# Side-chain substitutions in a minibinder against a bacterial phosphatase

The site on 2-hydroxy-3-keto-5-methylthiopentenyl-1-phosphate phosphatase from Geobacillus kaustophilus posed a problem of mixed chemistry. Its hydrophobic patches lay among charged residues, so a binder had to cover nonpolar surface without leaving polar groups buried and unpaired. The starting design, a 93-residue minibinder, met it mainly through helices 1 and 3. All structures here, and every gain, loss or tie, were computational estimates rather than measurements.

Target sequence: MTKQLVLFCDFDGTITENDNIIAIMKQFAPPEWEALKDDILAERISVQEGVGKMFSLLPSSLKGEIIDFLRRTTRLRAGFREFVAFTKERGIPLYIVSGGIDFFVYPLLEGLIEPERIFCNGSDFSGETIRITWPHACDGECQNGCGCCKPSLLRKLARPDGYHVVIGDSITDLAVAKQADYVMARDFLLQKCQELGLPHAPFATFFDVIDALQRMEVIV

Starting binder: NPDEGLGPEEREARKKERQRLMSALLDAFDEFQDVARGARINGDDSPETQAAIAAAREELAKRFAAWYRFLNPDATEKQLEDGLLHFMFKHRR

Folding the sequences together gives this model.
Amino acid sequence: MTKQLVLFCDFDGTITENDNIIAIMKQFAPPEWEALKDDILAERISVQEGVGKMFSLLPSSLKGEIIDFLRRTTRLRAGFREFVAFTKERGIPLYIVSGGIDFFVYPLLEGLIEPERIFCNGSDFSGETIRITWPHACDGECQNGCGCCKPSLLRKLARPDGYHVVIGDSITDLAVAKQADYVMARDFLLQKCQELGLPHAPFATFFDVIDALQRMEVIV
Amino acid sequence: NPDEGLGPEEREARKKERQRLMSALLDAFDEFQDVARGARINGDDSPETQAAIAAAREELAKRFAAWYRFLNPDATEKQLEDGLLHFMFKHRR
């Protein structure tokens, strides 16, 4: 009962649906992006290298149009606003850890999550084309080239008195889920948690997450 | 809702089949990533390794289609290609 809940929540597929980068490229990119997509999927280049090259195809002047497009097409999972309010009301630290890029992640979470609690890839619009930056890149222990290393971030943000909960839906969360005390899981992450016997509970909406956290406050 | 109107035994059978397809898909994705990523890191352009990568990629696409069509029986080839793209981007390690 002396442990404090500390939450690490994925963005893509957990808070929102689908990968926003693909949506951006389909909407705005010239045809050359298709070859880069093929290279990433064939593992000929890393995601970090491929995504960087993809955004370099886009003029920096598109920033506003990209954000407007994503605001129209992206929806938050049911109960997310209530979940954020719940965490604030109870003083539960909530961190967003995302492979998305700050220029669209921050506006999509505007008014909900303070920027200091969002850990994602960066961007630079000062040049003619969009440049992606990697403040949380994989260290030498990881050869994935994924751009945003969630296990490193959990270790950096972990508290000695923390009960660390990972909230996610994809295999990209598996490494960080193995480091957590508990996992709120859906989709393919849920499948792996069940197979590996990780401490977990399923969720469909963030109302389910709230219910699970209330039970944890009583037990933990 | 593909489970609408199913009895309890049929719903349980579909749940088990869905889980089996998900597990098989993840196994194929792990194999593909291991082989392809290993080749890239080691600079291995050998015909044997490229053939192994191609075979793993083909198996991944096959298992993705099986899982996706289990949930979406009328999926077009275009939808499968787009779906595999999203799956790989979403779940890449």
């Amino acid at each position: 009962m002396t442990k404090q809940l500390v939450l690490f929540c994925d963005f893509d597929g957990t808070i929102t649906e689908n990968d926003n980068i693909i949506a951006i490229m389909k909407q705005f990119a010239p045809p050359e992006w298709e070859a880069l997509k093929d290279d990433i999927l064939a593992e000929r280049i890393s995601v970090q290298e491929g995504v960087g090259k993809m955004f370099s195809l886009l003029p920096s002047s598109l920033k506003g149009e990209i954000i407007d497009f994503l605001r129209r097409t992206t929806r938050l999972r049911a109960g997310f606003r209530e979940f954020v309010a719940f965490t604030k009301e109870r003083g539960i630290p909530l961190y967003i850890v995302s492979g998305g890029i700050d220029f669209f992640v921050y506006p999509l979470l505007e008014g909900l999550i303070e920027p200091e609690r969002i850990f994602c890839n960066g961007s630079d619009f000062s040049g003619e084309t969009i440049r992606i930056t990697w403040p949380h890149a994989c260290d030498g222990e990881c050869q994935n080239g994924c751009g945003c290393c969630k296990p490193s971030l959990l270790r950096k943000l972990a508290r000695p008195d923390g009960y660390h909960v990972v909230i996610g839906d994809s295999i990209t969360d598996l490494a960080v889920a193995k480091q957590a005390d508990y996992v709120m899981a859906r989709d393919f992450l849920l499948q792996k948690c069940q197979e590996l016997g990780l401490p977990h509970a399923p969720f469909a909406t963030f109302f389910d997450v709230i219910d699970a956290l209330q039970r944890m406050e009583v037990i933990v | 809702n593909p489970d609408e109107g199913l009895g309890p035994e049929e719903r349980e059978a579909r749940k088990k089949e869905r889980q089996r397809l998900m597990s098989a898909l993840l196994d194929a994705f792990d194999e593909f990533q291991d082989v392809a990523r290993g080749a890239r890191i080691n600079g291995d352009d050998s015909p044997e390794t490229q053939a192994a990568i191609a075979a793993a990629r083909e198996e991944l696409a096959k298992r993705f289609a099986a899982w996706y069509r289990f949930l979406n029986p009328d999926a077009t080839e275009k939808q499968l290609e787009d779906g595999l793209l999203h799956f790989m981007f979403k779940h890449r390690r």

1. The binder with Glu9Asp, Gln19Glu and Ser23Asn was predicted to bind less avidly than the starting design. On helix 1, position 19 lost its backbone hydrogen bond to target Gln191, and position 23 switched its hydrogen bond from target Glu195 to Gln191. Either change could have been responsible, while position 9 made no steady contact.

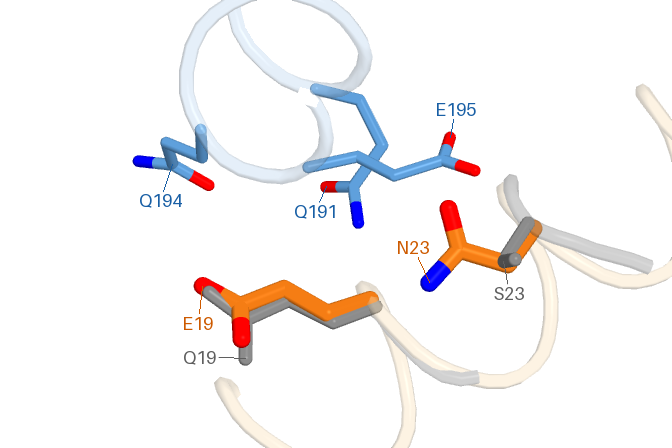
Gln19Glu and Ser23Asn, with old side chains gray and new ones orange, beside target Gln191, Gln194 and Glu195 in blue. The close-ups each come from a single predicted structure, whose polar contacts are dashed; the discussion ignores those that don't recur across predictions.

2. Gln19Glu, His91Gln and Arg92Ile together seemed to hurt predicted binding. Binder Glu19 only grazed the target. On helix 3, Gln91 lacked the histidine's hydrogen bond to the backbone of target Ile171, while Ile92 added packing against target Ile40 and Leu41. Their separate effects were unresolved, and the starting design remained the current lead.

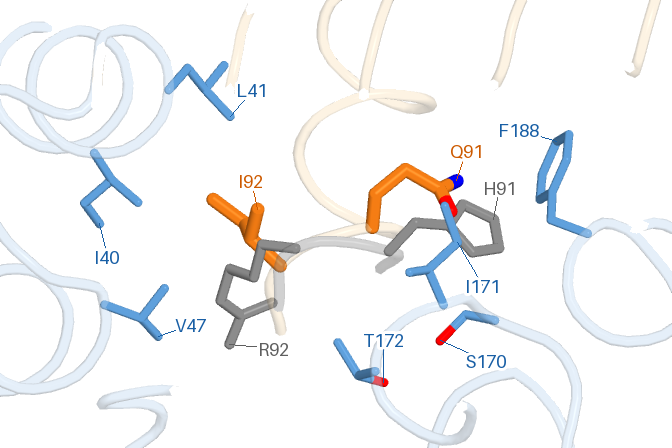
His91Gln and Arg92Ile with target Ile40, Leu41, Val47 and Ile171.

3. The Phe32His, Ala36Tyr and Ile41Ser substitutions left computed affinity about the same. Binder His32 gave up packing against target Leu41 and Ala42, but the larger Tyr36 hydrogen-bonded to the target backbone at Ile45 and Ser46. Binder Ser41 had no steady partner. Gains and losses may have cancelled, and none of the three was kept.

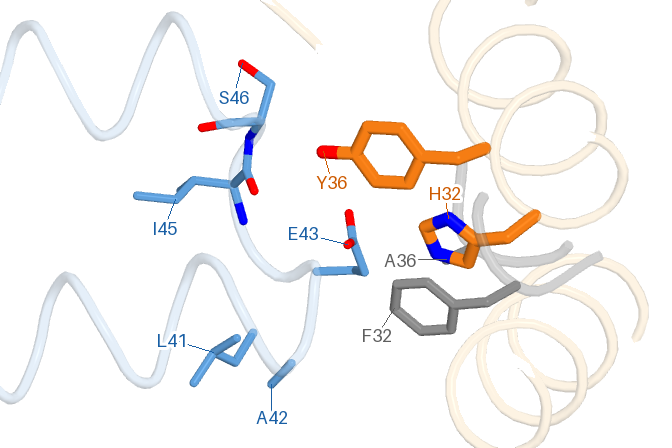
Ala36Tyr and Phe32His beside target Leu41, Glu43, Ile45 and Ser46.

4. The modeled complex suggested that Met22Lys, Phe87Ile and Lys90His loosened binding greatly. Position 90 lost its salt bridge to target Asp169, despite gaining hydrogen bonds. Target Phe188 now met a charged Lys22, paired with target Asp187, and a smaller Ile87. The lost charge pair and poorer nonpolar cover were both plausible causes.

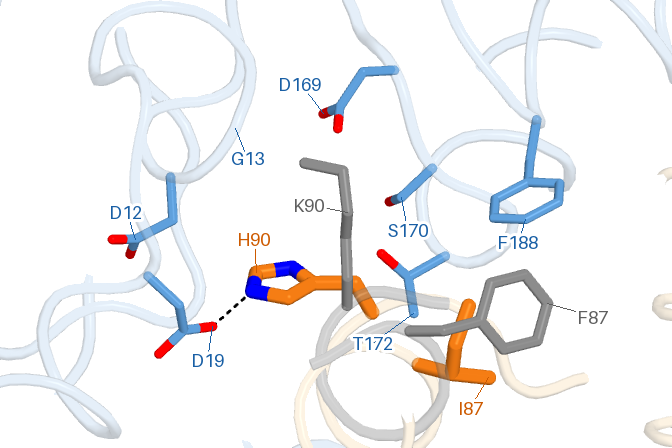
Lys90His and Phe87Ile with target Asp12, Asp19, Asp169 and Phe188.

5. By prediction, Leu25Met, His91Asn and Arg92Ala weakened the interface slightly. Binder Met25 still touched target Phe188, and Ala92 still touched target Val47. Binder Asn91 kept the hydrogen bond to target Ile171 but lost packing against Ser170 and Phe188, so the shorter helix 3 side chains may have buried less surface.

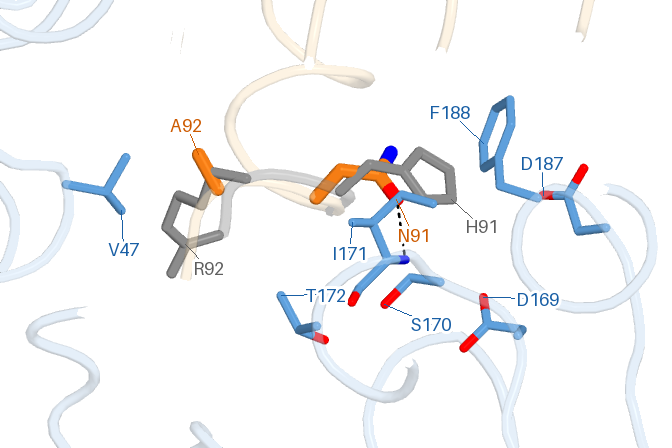
His91Asn and Arg92Ala near target Val47, Ser170, Ile171 and Phe188.

6. The estimate for Arg92Ile alone was a slight gain in affinity. Arginine had packed only against target Val47, whereas isoleucine also reached Ile40. A branched, uncharged side chain probably suited this aliphatic patch better. The variant became the current lead.

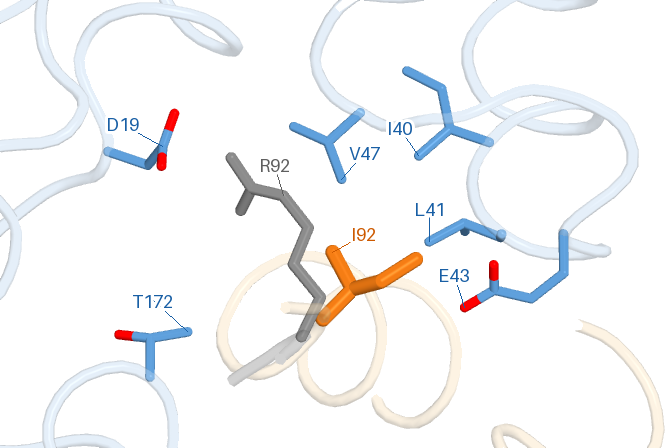
Arg92Ile beside target Ile40, Leu41 and Val47.

7. With Ala55Glu, Trp67Tyr and His91Asn, the binder was expected to bind about as avidly as the current lead, which stayed in place. On helix 2, position 55 made no steady contact, and Tyr67 preserved aromatic packing against target Phe188. Binder Asn91 retained the hydrogen bond to target Ile171.

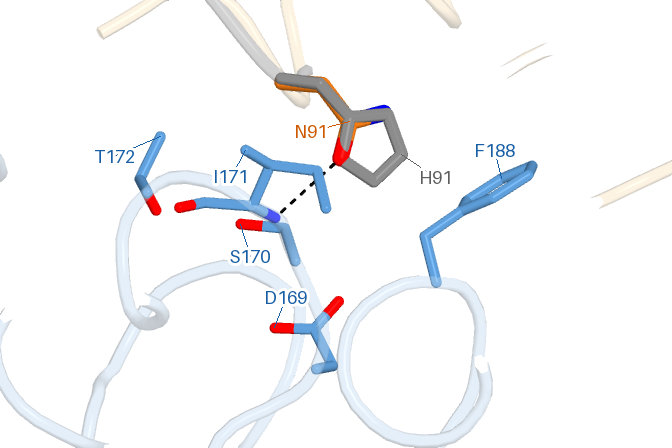
His91Asn with target Ser170, Ile171 and Phe188.

8. His91Asn on its own seemed neutral for predicted binding and was not adopted. Asparagine lost contact with target Ser170 but still touched Phe188 and bonded to the Ile171 backbone. Its amide apparently could stand in for the histidine ring as a hydrogen-bonding group.

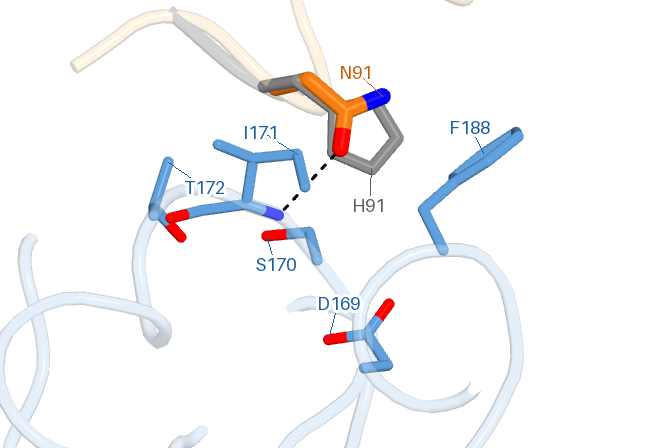
His91Asn beside target Asp169, Ile171 and Phe188.

9. The Met22Ala, Arg37Tyr and Trp67Ile substitutions made little difference to computed affinity and were set aside. Although smaller, binder Ala22 and Ile67 both still reached target Phe188. Binder Tyr37 exchanged a salt bridge with target Glu43 for a hydrogen bond to the Gln143 backbone, suggesting that this charge pair was replaceable.

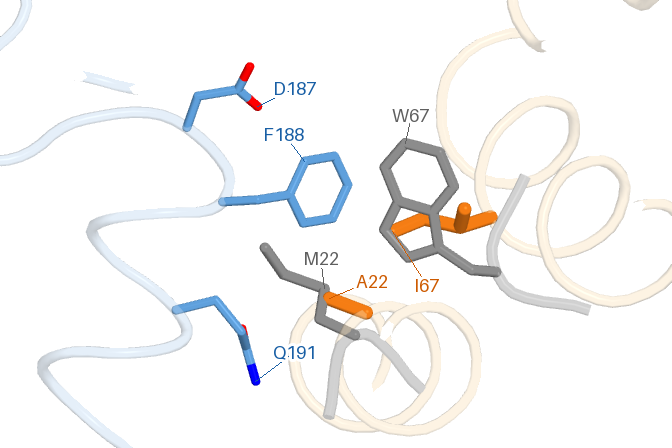
Met22Ala and Trp67Ile with target Asp187, Phe188 and Gln191.

10. In the modeled complex, Ser23Asn, Trp67Tyr and His91Asn loosened binding greatly. The last two had been tolerated together in variant 7, which pointed to Ser23Asn without strictly isolating it. As in variant 1, binder Asn23 bonded to target Gln191 instead of Glu195, and the backbone bond from binder position 19 to that glutamine disappeared.

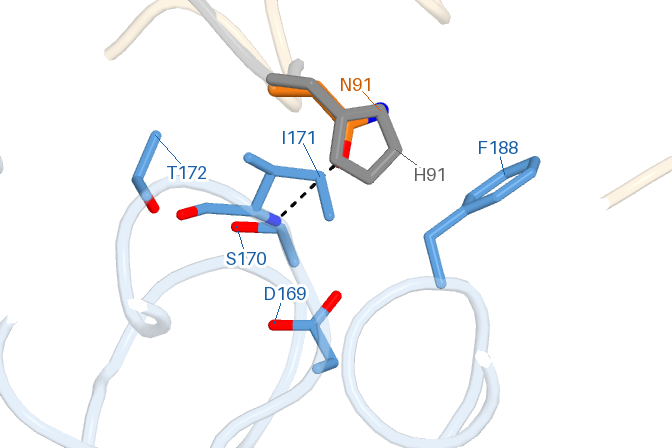
His91Asn near target Ser170, Ile171 and Thr172.

11. Arg37Asn was predicted to leave the strength of the interface intact, and the current lead stood. The short amide barely reached target Glu43, and the salt bridges to it from binder positions 37 and 40 were both lost. These charge pairs apparently contributed little, perhaps because water competed for them.

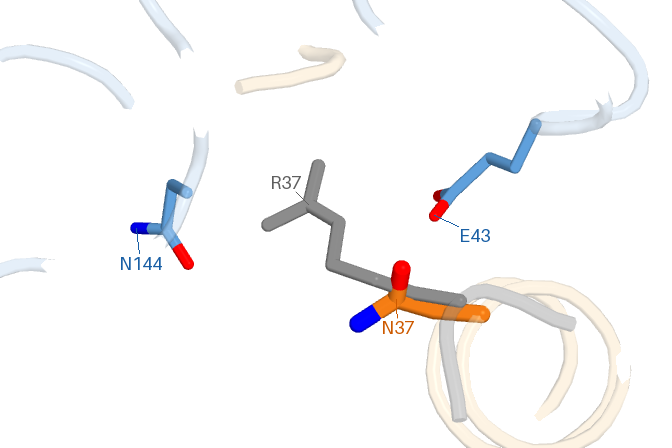
Arg37Asn with target Glu43 and Asn144.

12. For Gln19Tyr, Arg37Tyr and His91Thr, the estimate was no real difference in affinity, and none was retained. Binder Tyr19 kept the backbone bond to target Gln191 and added packing against Glu195, while binder Tyr37 made only glancing contact. Binder Thr91 touched target Ile171 without a hydrogen bond, so that bond was either dispensable or compensated.

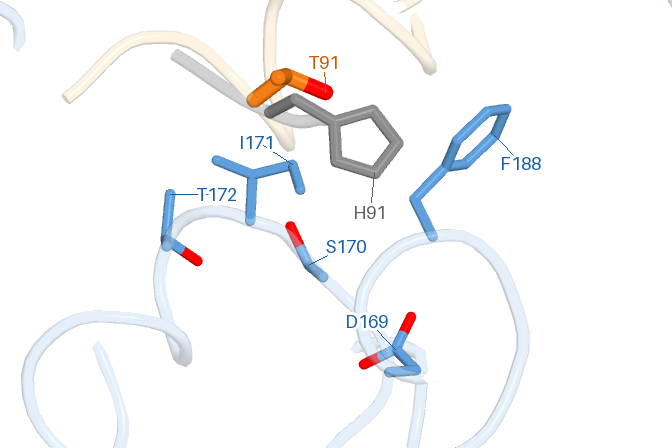
His91Thr beside target Ser170, Ile171 and Phe188.

13. The binder with Ile92Gln was expected to bind less avidly than the current lead. Glutamine gained a hydrogen bond to target Glu43 and still touched Val47, but lost Ile40. Together with variant 6, this suggested that nonpolar packing was worth more at position 92 than a polar contact.

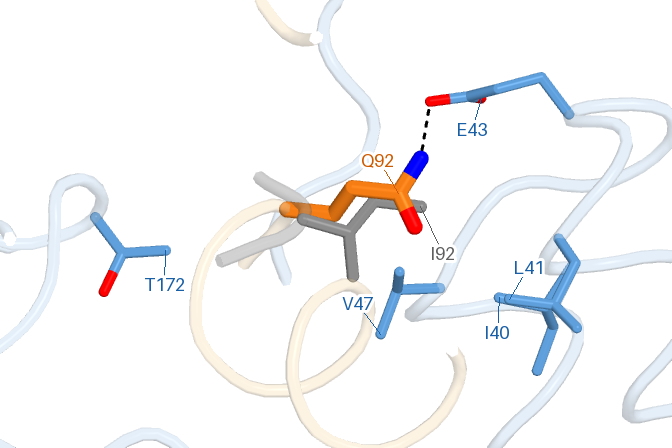
Ile92Gln with target Ile40, Glu43 and Val47.

14. Glu81Lys, Phe89Trp and Ile92Leu seemed to help predicted binding. Binder Trp89 kept the phenylalanine's contacts with target Asp19, Ile22 and Leu41, added Ile21, Lys37, Ile40 and Met54, and hydrogen-bonded to Asp19. Binder Leu92 added target Leu41, while binder Lys81 had no steady partner. The indole, a broad nonpolar ring carrying an NH donor, was the likeliest contributor, though it was not tested alone. All three substitutions passed into the current lead.

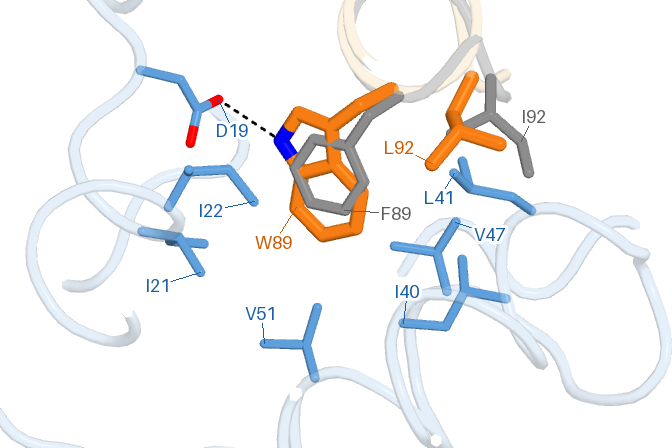
Phe89Trp and Ile92Leu among target Asp19, Ile21, Ile22, Ile40 and Leu41.

15. The Gln19Glu, Ile41Leu and His91Gln substitutions spared computed affinity but were not carried forward. Binder Glu19 and Gln91 held the hydrogen bonds to target Gln191 and Ile171 that they had lacked in variant 2, which might explain the milder result. Binder Leu41 touched target Gln143, as isoleucine had.

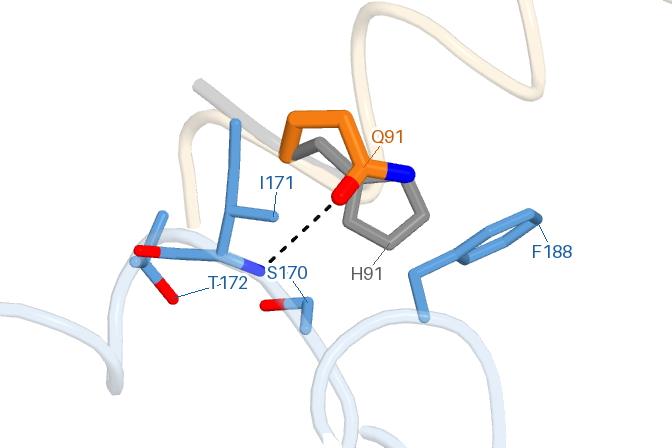
His91Gln with target Ser170, Ile171 and Phe188.

16. Modeling suggested that His91Gln alone did not appreciably change binding, so the current lead kept its histidine. Like asparagine, glutamine bonded to the backbone of target Ile171 and rested against Phe188. The lost contact with target Ser170 again seemed unimportant.

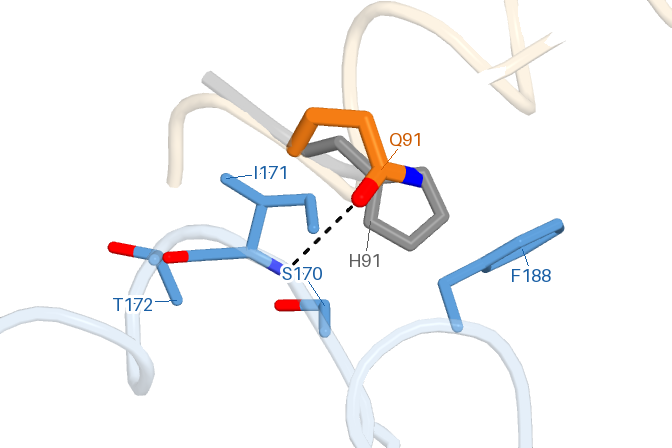
His91Gln near target Ile171, Thr172 and Phe188.

17. Asp30Glu, His91Asn and Leu92Ile were predicted to strengthen the interface slightly. Binder Asp30 had hardly met the target, whereas Glu30, one methylene longer, formed a salt bridge with target Lys192. Binder Asn91 kept its hydrogen bond, and Ile92 held target Ile40 and Leu41 while trading Val47 for Glu43. The salt bridge may have helped, although aspartate had also formed it in variants that brought no gain. This variant became the current lead.

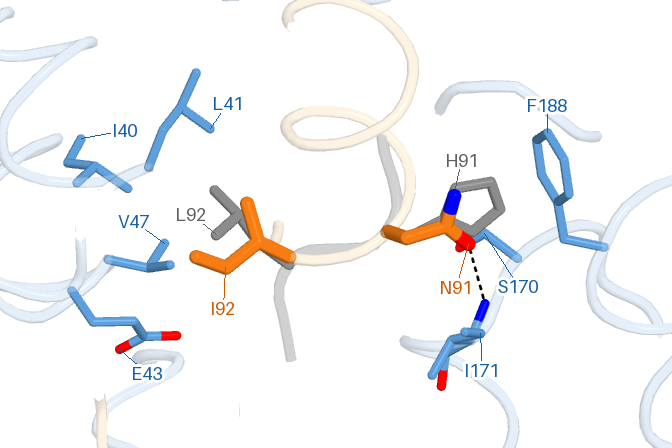
His91Asn and Leu92Ile with target Ile40, Leu41, Glu43 and Ile171.

18. The estimate for Asn91Trp, Ile92Met and Arg93Tyr was a loss in affinity. At the binder's C terminus, Tyr93 forfeited the arginine's salt bridges to target Asp12 and Asp19. The bulky Trp91 packed more widely but lost the hydrogen bond to target Ile171, and binder Lys90 lost its salt bridge to target Asp169. Binder Met92 kept the same partners. Leaving these aspartates without their countercharges was a plausible cause.

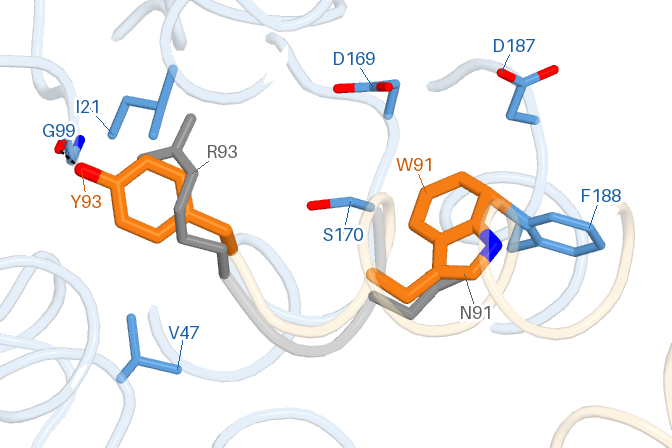
Arg93Tyr and Asn91Trp with target Ile21, Val47, Gly99, Asp169 and Phe188.

The best design was variant 17, predicted to bind far better than the start and modeled with a confident interface. It carried Asp30Glu, Glu81Lys, Phe89Trp, His91Asn and Arg92Ile.

Final binder: NPDEGLGPEEREARKKERQRLMSALLDAFEEFQDVARGARINGDDSPETQAAIAAAREELAKRFAAWYRFLNPDATEKQLKDGLLHFMWKNIR

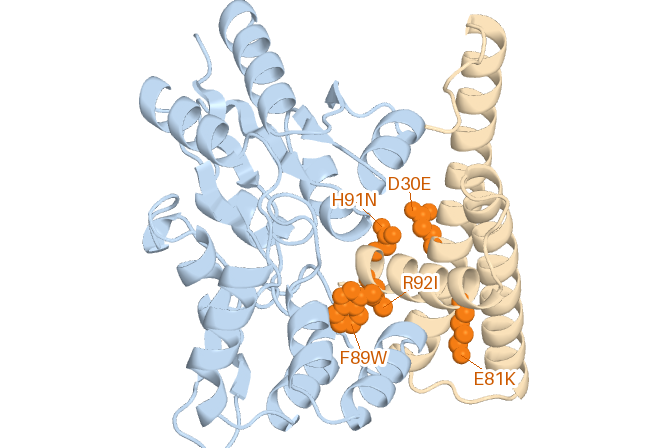
The whole final complex, with the target pale blue, the binder pale orange and side chains that differ from the start as orange spheres.

The predictions favored a binder whose C-terminal end matched both kinds of target chemistry. For the nonpolar surface, that meant tryptophan at 89, which also bonded to target Asp19, and isoleucine or leucine at 92 against target Ile40 and Leu41. For the acidic loops, it meant binder Lys90 and Arg93 facing target Asp169, Asp187, Asp12 and Asp19. Position 91 accepted histidine, asparagine or glutamine beside the target Ile171 backbone.

Elsewhere, the favored binder kept Ser23 bonded to target Glu195, placed Glu30 by target Lys192, and covered target Phe188 with nonpolar side chains at 22, 26, 67 and 87. Position 37 tolerated losing its charge. The predictions argued most directly against a polar residue at 92 and, from combined substitutions only, against asparagine at 23, a bulky tryptophan at 91 and removal of the positive charge at 90 or 93.